# Design review: a nanobody against 2-iminobutanoate/2-iminopropanoate deaminase

## The starting design and how it sits

The binder is a nanobody (VHH), and its target is a bacterial 2-iminobutanoate/2-iminopropanoate deaminase.

Target sequence: MKKVFGKAAVPLSMAVRAGDYVYVSGQVPVVDGKVVEGGIEAQTAAVLDHVTAVLETAGCTMSDVVKTFAILTSASDFEAFNKVYATYFPVEPPARTTVEAGLMAADIMVEIEAIAYKPIG

Starting design: EVQLVESGGGLVQPGRSLTLSCAASGFSVSTAEMGWYRQAPGKQRELVAAILFGLISYADSVKGRFTISRDNAKNSIYLQMNSLRPEDTALYYCAKSKSVLVGDDFEEDNLYWGQGTQVTVSS

Predicted structure:
């Protein structure tokens, strides 16, 4: 059975549980309607903090994450991105895809979606 | 610090058009979930239209007649209301999600509101 978390008025859900899996919408580095300052490192931290917060609404933690998909606007940020990313997955990091692509606002440098696995009995 | 100022309401005849404006400050409309609500006399407020980035949603009662849009340079959102009907008579409110997370909780209890602008469609 499908369960939705977050009540956006546009065609997306913050997260969706389908059985034992939770699918987290791509998170962006925006706080209170402002893109966070501090470049890729600050933005990656903000995005992963948002992933953490969304997972908590669904009863999950970052250790439940089995897959991430990361989008960077510039491949030259990959090393700095990874430096921060690694601190959020210190044990048994999830499977990952990372790509370079444009994002939906000019100042956004990174977006990350996640899939968590947590059986509920 | 978040401020929403609606304008553009008025008295119009059925079948005519109006454009509502909402000037925003304290945040960027380009990255916020925003929308328009309306409240007719004796009724609950209802969501009319919403926008987040390029995603847009409309209430069934206005679909095809109303268009929400955004101007990032003016930090404003608009509601173009065409083919107005007497049942569109309402106080129209601009709204912004209070949530820190983009795309979360666009529900009446979790919104910043403007003061509203009256639209009256008189037959």
């Amino acid at each position: 059975m499908k369960k939705v978390f977050g009540k956006a008025a546009v065609p997306l859900s913050m997260a969706v549980r389908a059985g034992d899996y939770v699918y987290v919408s791509g998170q962006v580095p925006v706080v209170d309607g402002k893109v966070v300052e501090g470049g890729i490192e600050a933005q990656t931290a903000a995005v992963l903090d948002h992933v953490t917060a969304v997972l908590e609404t669904a009863g999950c933690t970052m250790s439940d994450v089995v897959k991430t998909f990361a989008i960077l606007t510039s491949a030259s940020d990959f090393e700095a991105f990874n430096k921060v990313y690694a601190t959020y997955f210190p044990v048994e990091p999830p499977a990952r895809t990372t790509v370079e692509a444009g994002l939906m606002a000019a100042d956004i440098m990174v977006e990350i979606e996640a899939i968590a696995y947590k059986p509920i009995g | 610090e978040v401020q929403l100022v609606e304008s553009g309401g008025g008295l119009v005849q059925p079948g005519r058009s109006l454009t509502l404006s909402c000037a925003a400050s304290g945040f960027s409309v380009s990255t916020a979930e925003m929308g328009w609500y309306r409240q007719a006399p004796g009724k609950q407020r209802e969501l009319v239209a919403a926008i987040l980035f390029g995603l847009i949603s409309y209430a069934d009662s206005v679909k095809g007649r109303f268009t929400i849009s955004r101007d990032n340079a003016k930090n404003s959102i608009y509601l173009q209301m065409n083919s107005l009907r007497p049942e569109d008579t309402a106080l129209y409110y601009c709204a912004k999600s209070k949530s820190v997370l983009v795309g979360d909780d666009f529900e009446e209890d979790n919104l910043y509101w403007g003061q509203g602008t009256q639209v009256t469609v008189s037959s």

Residues are numbered sequentially along each chain, not by an antibody scheme. Nothing here is measured: the structures are predictions, and each outcome comes from comparing their computed interface scores.

The binder's CDR1 lies along the target loop around Val30 and Gly33. CDR2 covers target Ala9, Val10 and Leu12, and reaches across to target Met104 and Ile108. CDR3 meets both the target's Lys7–Leu12 and Val28–Val31 loop segments, along with Met14 on a strand and His50 on a helix.

Each variant is made from the current lead, initially the starting design, and compared with it.

## CDR2 and the target's Met104–Ile108 patch

Variant 1 changes Phe53 to Ile, and predicted affinity decreases sharply. In the current lead, this CDR2 ring rests against target Met104 and Ile108. The variant cannot be placed reliably on the target, so its contacts are unknown. Isoleucine is also hydrophobic, which suggests that the patch needs the reach or flat face of the ring.

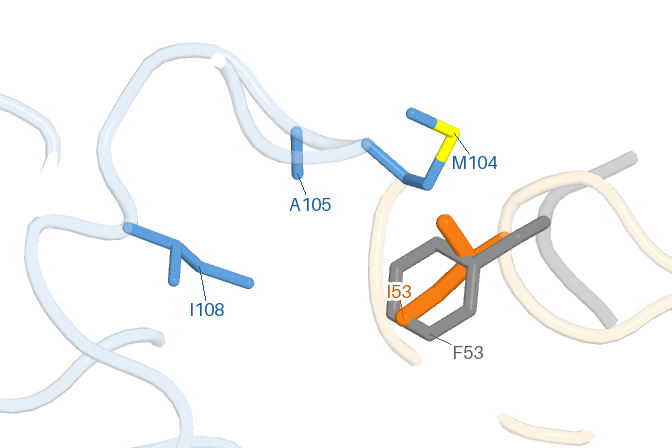
Phe53 to Ile near target Met104, Ala105 and Ile108, with the old side chain gray, the new one orange and target residues blue. Only one of the repeated predictions is pictured each time, with dashes for its possible hydrogen bonds; the text follows the consensus of the predictions, so the two can differ.

## CDR1 and CDR3 along the target's Val28–Val35 segment

Variant 2 combines Ser28 to Thr, Val100 to Thr and Gly103 to Asn, and is far inferior by the score. In the current lead, Ser28 of CDR1 shares a backbone hydrogen bond with target Gly33. In CDR3, Val100 meets target Val31, and Gly103 skims target Ala8, Leu12 and Met14. The variant has no dependable pose, so contacts cannot show which substitution is responsible.

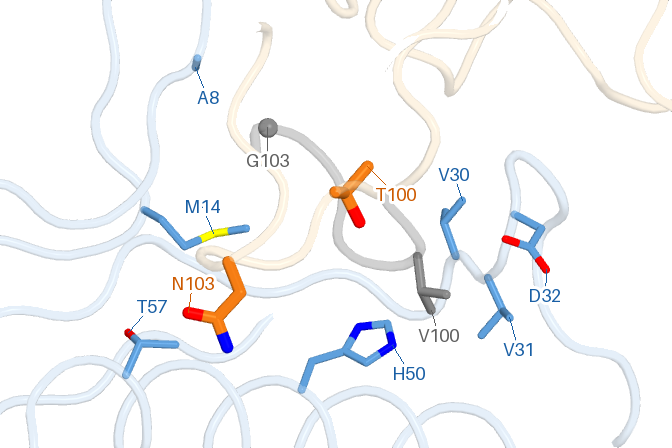
Val100 to Thr and Gly103 to Asn, laid onto the earlier design's pose, near target Ala8, Met14, Val30 and Val31.

Variant 3 makes Thr31 to Val, Ile56 to Thr and Asp105 to Pro, and predicted affinity increases. Binder position 31 trades a hydrogen bond to the target Gly33 backbone for nonpolar contact there, and stays against target Val30. Pro105 settles against target Ala8 and Ala9, whereas the aspartate only brushes Gly6 and Lys7. Position 56 in CDR2 remains peripheral.

Elsewhere, binder Phe53 gains target Val28, Leu55 loses target Leu12, and Phe106 loses its backbone bond to target Lys7. Better nonpolar fit may outweigh the lost bonds, though no substitution is isolated. All three carry forward in the current lead.

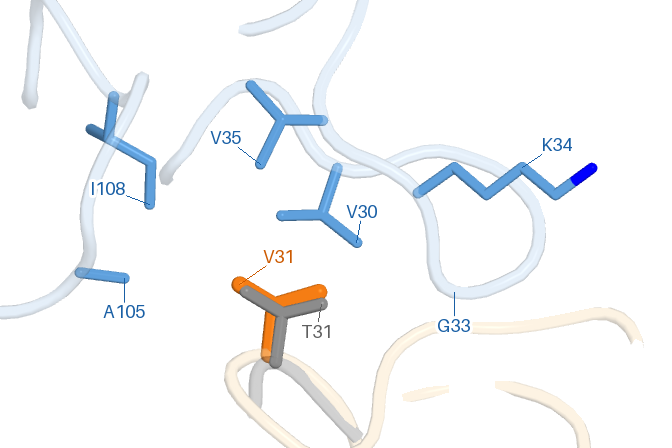
Thr31 to Val beside target Val30, Gly33, Lys34 and Val35.

Variant 4 changes Val100 to Asp and is far superior by the score. In the current lead, this CDR3 valine only grazes target Met14. Aspartate lies against target Val30 and Val31 and hydrogen bonds to the backbone of target Asp32 and Gly33. Binder Leu101 also gains target Ala53, and Val102 gains target Leu12 and a backbone hydrogen bond to Gln27, although binder Val31 loses target Gly33.

A short carboxylate is well suited to accepting bonds from backbone amides. That anchoring plausibly outweighs repulsion from the nearby side chain of target Asp32. This variant becomes the current lead.

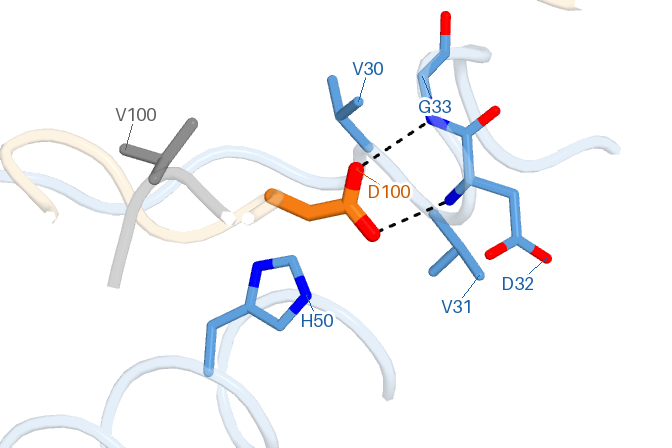
Val100 to Asp, with the old binder laid onto the new pose, near target Val30, Val31, Asp32 and Gly33.

Variant 5, Asp100 to Thr, is expected to hurt badly. Threonine sits loosely near target Val30, Val31, Asp32 and His50, without the aspartate's bonds to the backbone. Binder Val31 regains target Gly33, but this does not compensate. A small polar group is apparently no replacement for the carboxylate.

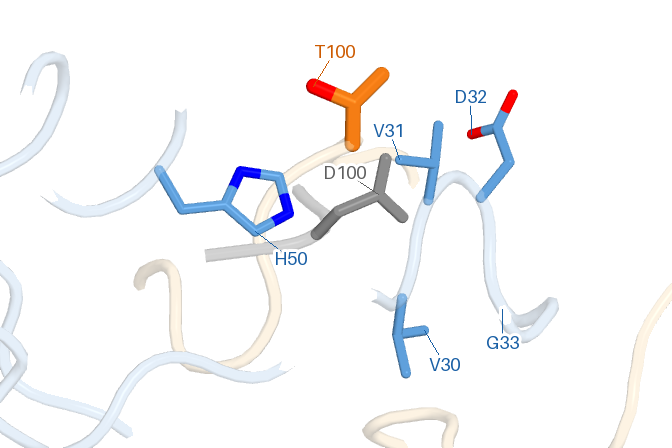
Asp100 to Thr beside target Val30, Val31, Asp32, Gly33 and His50.

With Asp100 to Tyr, variant 6 shows a large decrease in predicted affinity. The ring lies against target Met14 and Val28 and makes none of the aspartate's hydrogen bonds. Binder Leu101 loses target His50, and Val102 loses target Leu12 and its bond to Gln27, while Glu33 and Pro105 gain contact with target Ala9. The added bulk seems to unseat neighboring CDR3 residues, and Asp100 stays.

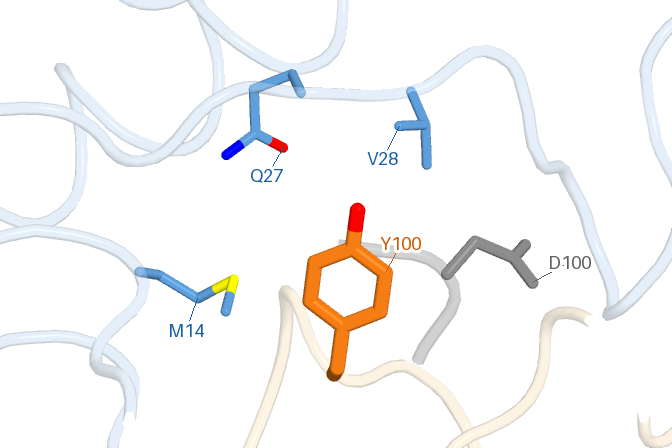
Asp100 to Tyr, with the old binder laid onto the new pose, near target Met14, Gln27 and Val28.

## CDR3 against target Met14 and the helix

Variant 7 pairs Leu101 to Gln with Gly103 to Ser and is inferior by the score. Leucine fits against target Met14, His50, Ala53 and Val54, a largely nonpolar surface, while glutamine makes only glancing contacts. Ser103 lacks the glycine's backbone bond to target Ala8, and the intervening Val102 loses its hold on target Leu12 and Gln27. Either poorer packing at 101 or reduced backbone freedom at 103 could be responsible.

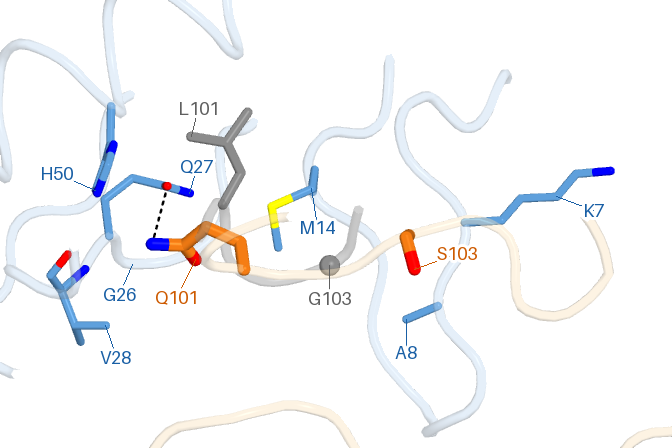
Leu101 to Gln and Gly103 to Ser near target Ala8, Met14, Gln27 and His50.

Variant 8, Thr56 to Ile with Leu101 to Ile, leaves predicted affinity about the same. Either residue at binder position 56 scarcely reaches target Val10 and Pro11. Ile101 keeps target Met14 and His50 but gives up Ala53 and Val54. Binder Gly103 also loses its bond to target Ala8, and Asp104 its contact with target Met14. These contacts appear dispensable here, and the current lead is unchanged.

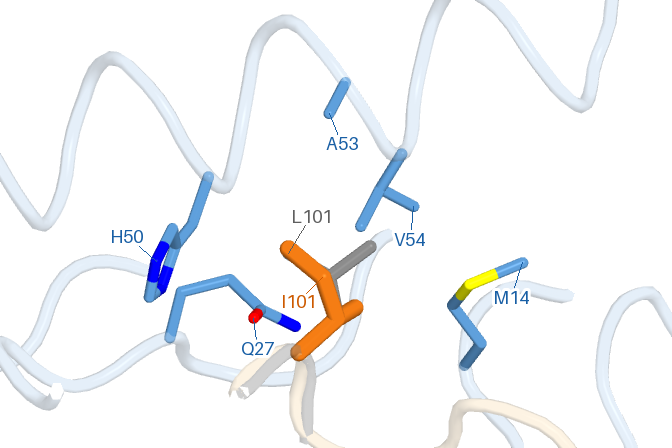
Leu101 to Ile beside target Met14, His50, Ala53 and Val54.

## The CDR1 edge and the length of CDR3

Variant 9 introduces Ser28 to Gln and Asp104 to Gly, which together are expected to help. Gln28 retains the backbone bond to target Gly33, and its longer side chain lies along target Lys34 and hydrogen bonds to the Val35 backbone. Gly104 gives up the aspartate's packing against target Met14.

Binder Glu33 gains a bond to the target Val10 backbone, Val102 gains target Val28, and Phe106 gains target Ala8. Against this, Gly103 loses its bond to target Ala8, and Pro105 leaves target Gly6. The benefit may come from glutamine's reach, glycine's flexibility or both. Both substitutions enter the current lead.

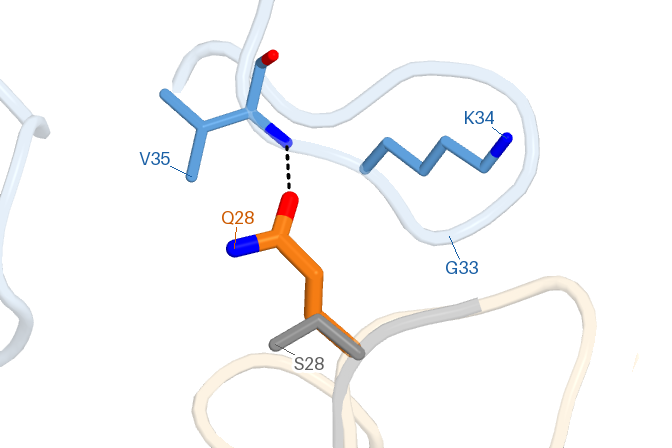
Ser28 to Gln beside target Gly33, Lys34 and Val35.

Variant 10 changes Leu101 to Phe and is about level by the score. The ring meets the same target residues as leucine: Met14, His50, Ala53 and Val54. This surface seems to have room for a larger side chain without rewarding it, so Leu101 stays.

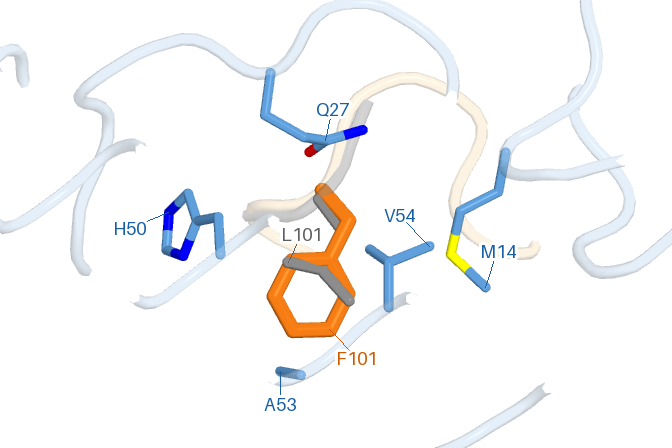
Leu101 to Phe near target Met14, Gln27, His50, Ala53 and Val54.

In variant 11, Gly104 to Asp and Phe106 to Glu greatly decrease predicted affinity. Phe106 covers target Ala8 and Ala9 and shares a backbone bond with Lys7, whereas glutamate finds no lasting contact. Asp104 only brushes target Lys7. Binder Val102 shifts from target Leu12 to Ala8 and Met14, and Pro105 gains target Ala8, but Leu101 loses target Ala53 and Glu33 its bond to target Val10. Because earlier leads accommodate Asp104, replacing the ring with a charge is the likelier main cause, though it is not tested alone.

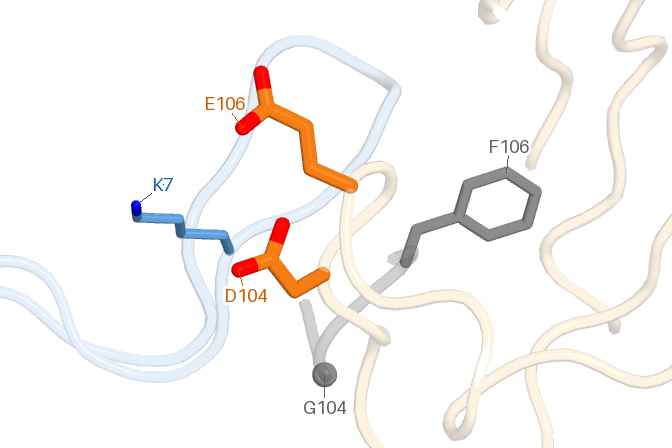
Phe106 to Glu and Gly104 to Asp, with the old binder laid onto the new pose, near target Lys7.

Variant 12 carries Asp100 to Phe and Pro105 to Ala, and is much inferior by the score. Phe100 merely skims target Val30 and His50, and its ring cannot reproduce the hydrogen bonds to target Asp32 and Gly33. Binder Val102 loses target Leu12 and its bond to Gln27, and Glu33 loses its bond to target Val10. Position 105 stays marginal beside target Lys7, so the contacts point toward position 100, in line with variants 5 and 6.

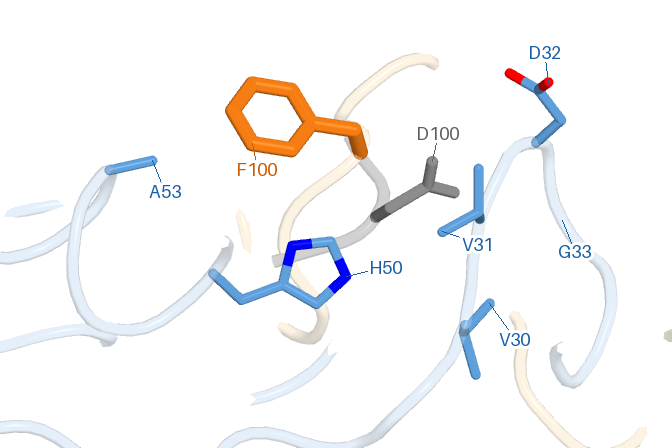
Asp100 to Phe beside target Val30, Val31, Asp32, Gly33 and His50.

## CDR2 and CDR1 at the rim

Variant 13 joins Ser57 to Thr with Pro105 to Ala, with little change in predicted affinity. Position 57 in CDR2 exchanges a hydrogen bond to the target Ala9 backbone for packing against Ala9 and Val10, while binder Ala50 loses target Ala9. Ala105, like proline, hardly meets target Lys7, but binder Gly103 and Gly104 gain backbone bonds to that residue. Gains and losses seem to cancel, and neither substitution is kept.

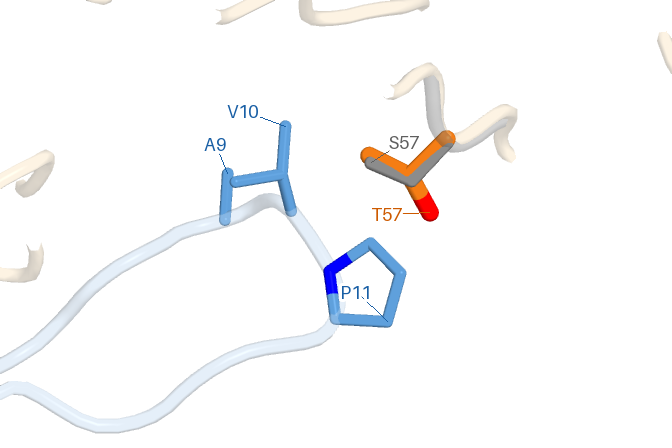
Ser57 to Thr beside target Ala9, Val10 and Pro11.

Variant 14, Gly26 to Asn, is expected neither to help nor to hurt. Both residues sit at the edge of CDR1's footprint, only just reaching target Asp32 and Lys34. The added amide finds no bonding partner on the target, and Gly26 stays.

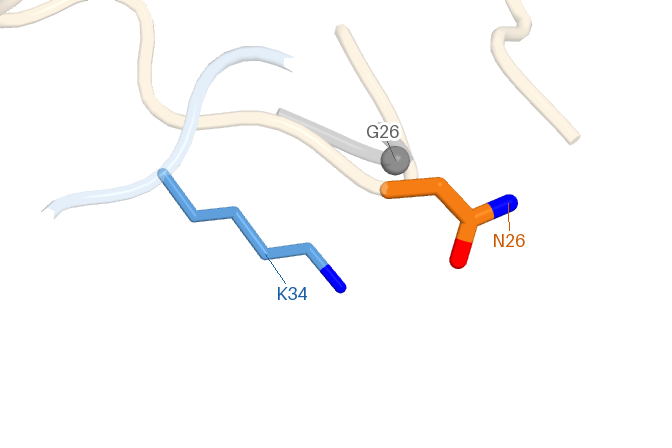
Gly26 to Asn near target Lys34.

## Contacts across the CDRs

Variant 15 makes Phe27 to Val, Leu52 to Thr and Leu101 to Pro, and predicted affinity decreases steeply. Val27 in CDR1 still meets target Gly33, and Thr52 in CDR2 still meets target Val10. Pro101, however, leaves target Met14 and the helix for Val28 and Val30. Binder Glu33 loses target Ala8 and its bond to Val10, and Leu55 loses target Pro11, while binder Val31 and Asp100 gain target Val35 and Asp32, respectively. Proline's constrained backbone may redirect CDR3, but the smaller side chains at 27 and 52 could also contribute.

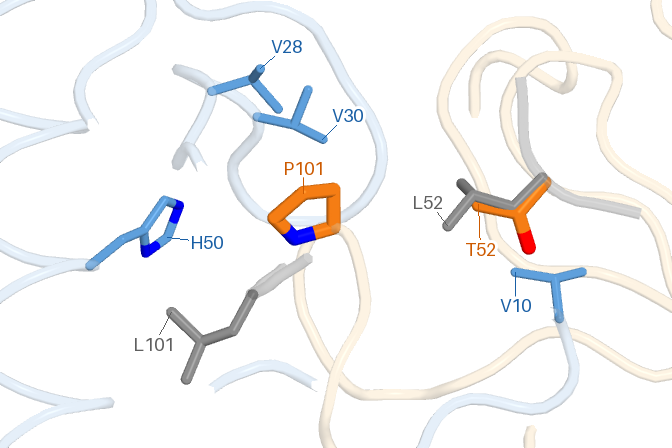
Leu101 to Pro and Leu52 to Thr, with the old binder laid onto the new pose, near target Val10, Val28, Val30 and His50.

Variant 16 changes binder Val31 to Tyr and Phe106 to Met, a pair that is expected to hurt. Tyrosine keeps target Val30, adds Val35, Ala105 and Ile108, and hydrogen bonds to the target Ala106 backbone. Yet binder Gln28 loses target Lys34 and Val35, and Glu33 loses its bond to target Val10. Met106 keeps target Lys7 and Ala9 but loses Ala8. Tyrosine may gain its contacts by displacing the rest of CDR1, or methionine may cover the alanines less well than a ring does.

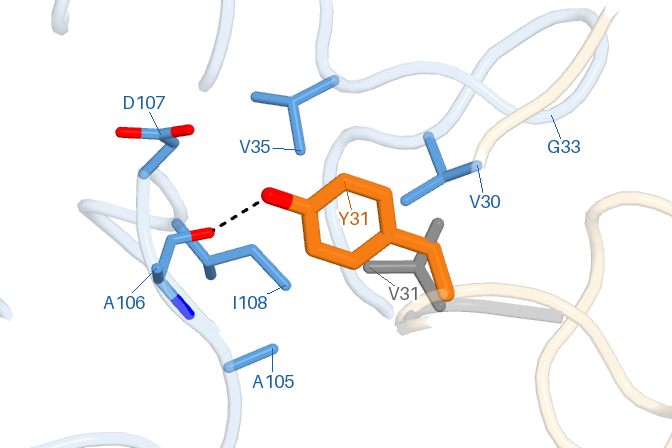
Binder Val31 to Tyr near target Val30, Val35, Ala105, Ala106 and Ile108.

Variant 17, Leu101 to Asn with Pro105 to Asp, is comparable to the current lead by the score. Asn101 keeps target Met14 and Val54, loses Ala53, and replaces packing against His50 with a hydrogen bond. Asp105 bonds to the backbone of target Lys7, a residue that proline only grazes. A polar side chain at 101 thus seems acceptable when it finds a partner, although Asp105 could be offsetting a loss. Neither substitution carries forward.

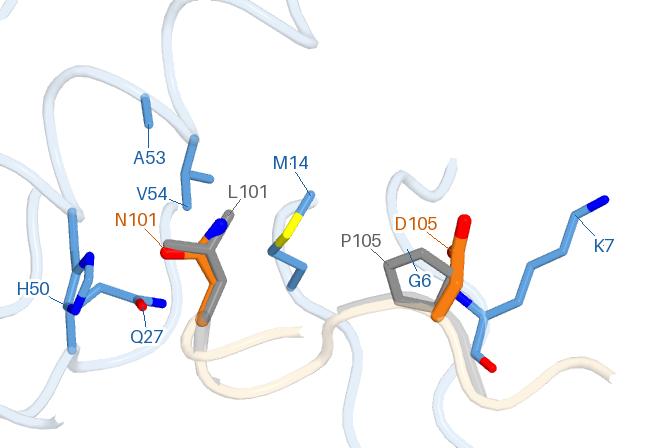
Leu101 to Asn and Pro105 to Asp near target Lys7, Met14, His50 and Val54.

## The whole interface

The best design overall is variant 9, which has a confidently predicted interface and is far superior to the start by the score. It carries Ser28 to Gln, Thr31 to Val, Ile56 to Thr, Val100 to Asp, Asp104 to Gly and Asp105 to Pro.

Final design: EVQLVESGGGLVQPGRSLTLSCAASGFQVSVAEMGWYRQAPGKQRELVAAILFGLTSYADSVKGRFTISRDNAKNSIYLQMNSLRPEDTALYYCAKSKSDLVGGPFEEDNLYWGQGTQVTVSS

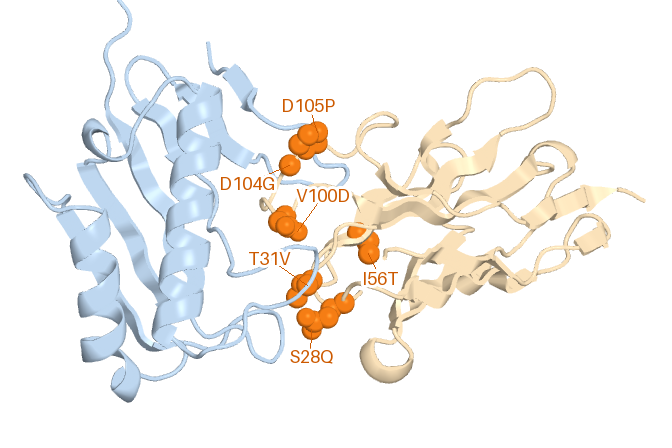
The final complex, with the target pale blue, the binder pale orange and the side chains that differ from the start as orange spheres.

## What this target wants from a binder

The predictions most clearly favor aspartate at binder position 100, bonded to the backbone of target Asp32 and Gly33, and phenylalanine at 53, against target Met104, Ala105 and Ile108. Single substitutions support both choices.

On the weaker evidence of combined substitutions, they favor an aromatic ring at 106 over target Ala8 and Ala9, a compact nonpolar residue at 31 beside target Val30, and glutamine at 28 together with glycine at 104. Binder Val102 and Glu33 are never varied, but their contacts with target Leu12, Gln27 and Val10 often disappear in inferior variants and look worth preserving.

Position 101 is more permissive. Leucine, isoleucine, phenylalanine and, alongside Asp105, asparagine all fare similarly, and each stays engaged with target Met14 and His50. Binder positions 26, 56, 57 and 105 also appear to allow some variation.

The predictions argue against valine, threonine or an aromatic ring at 100, and against isoleucine at 53. Less certainly, they disfavor proline or glutamine at 101, a side chain at 103, glutamate at 106, and tyrosine at 31 paired with methionine at 106. Throughout, they favor side chains that meet the target's exposed loop backbone and small nonpolar patches while leaving neighboring contacts in place.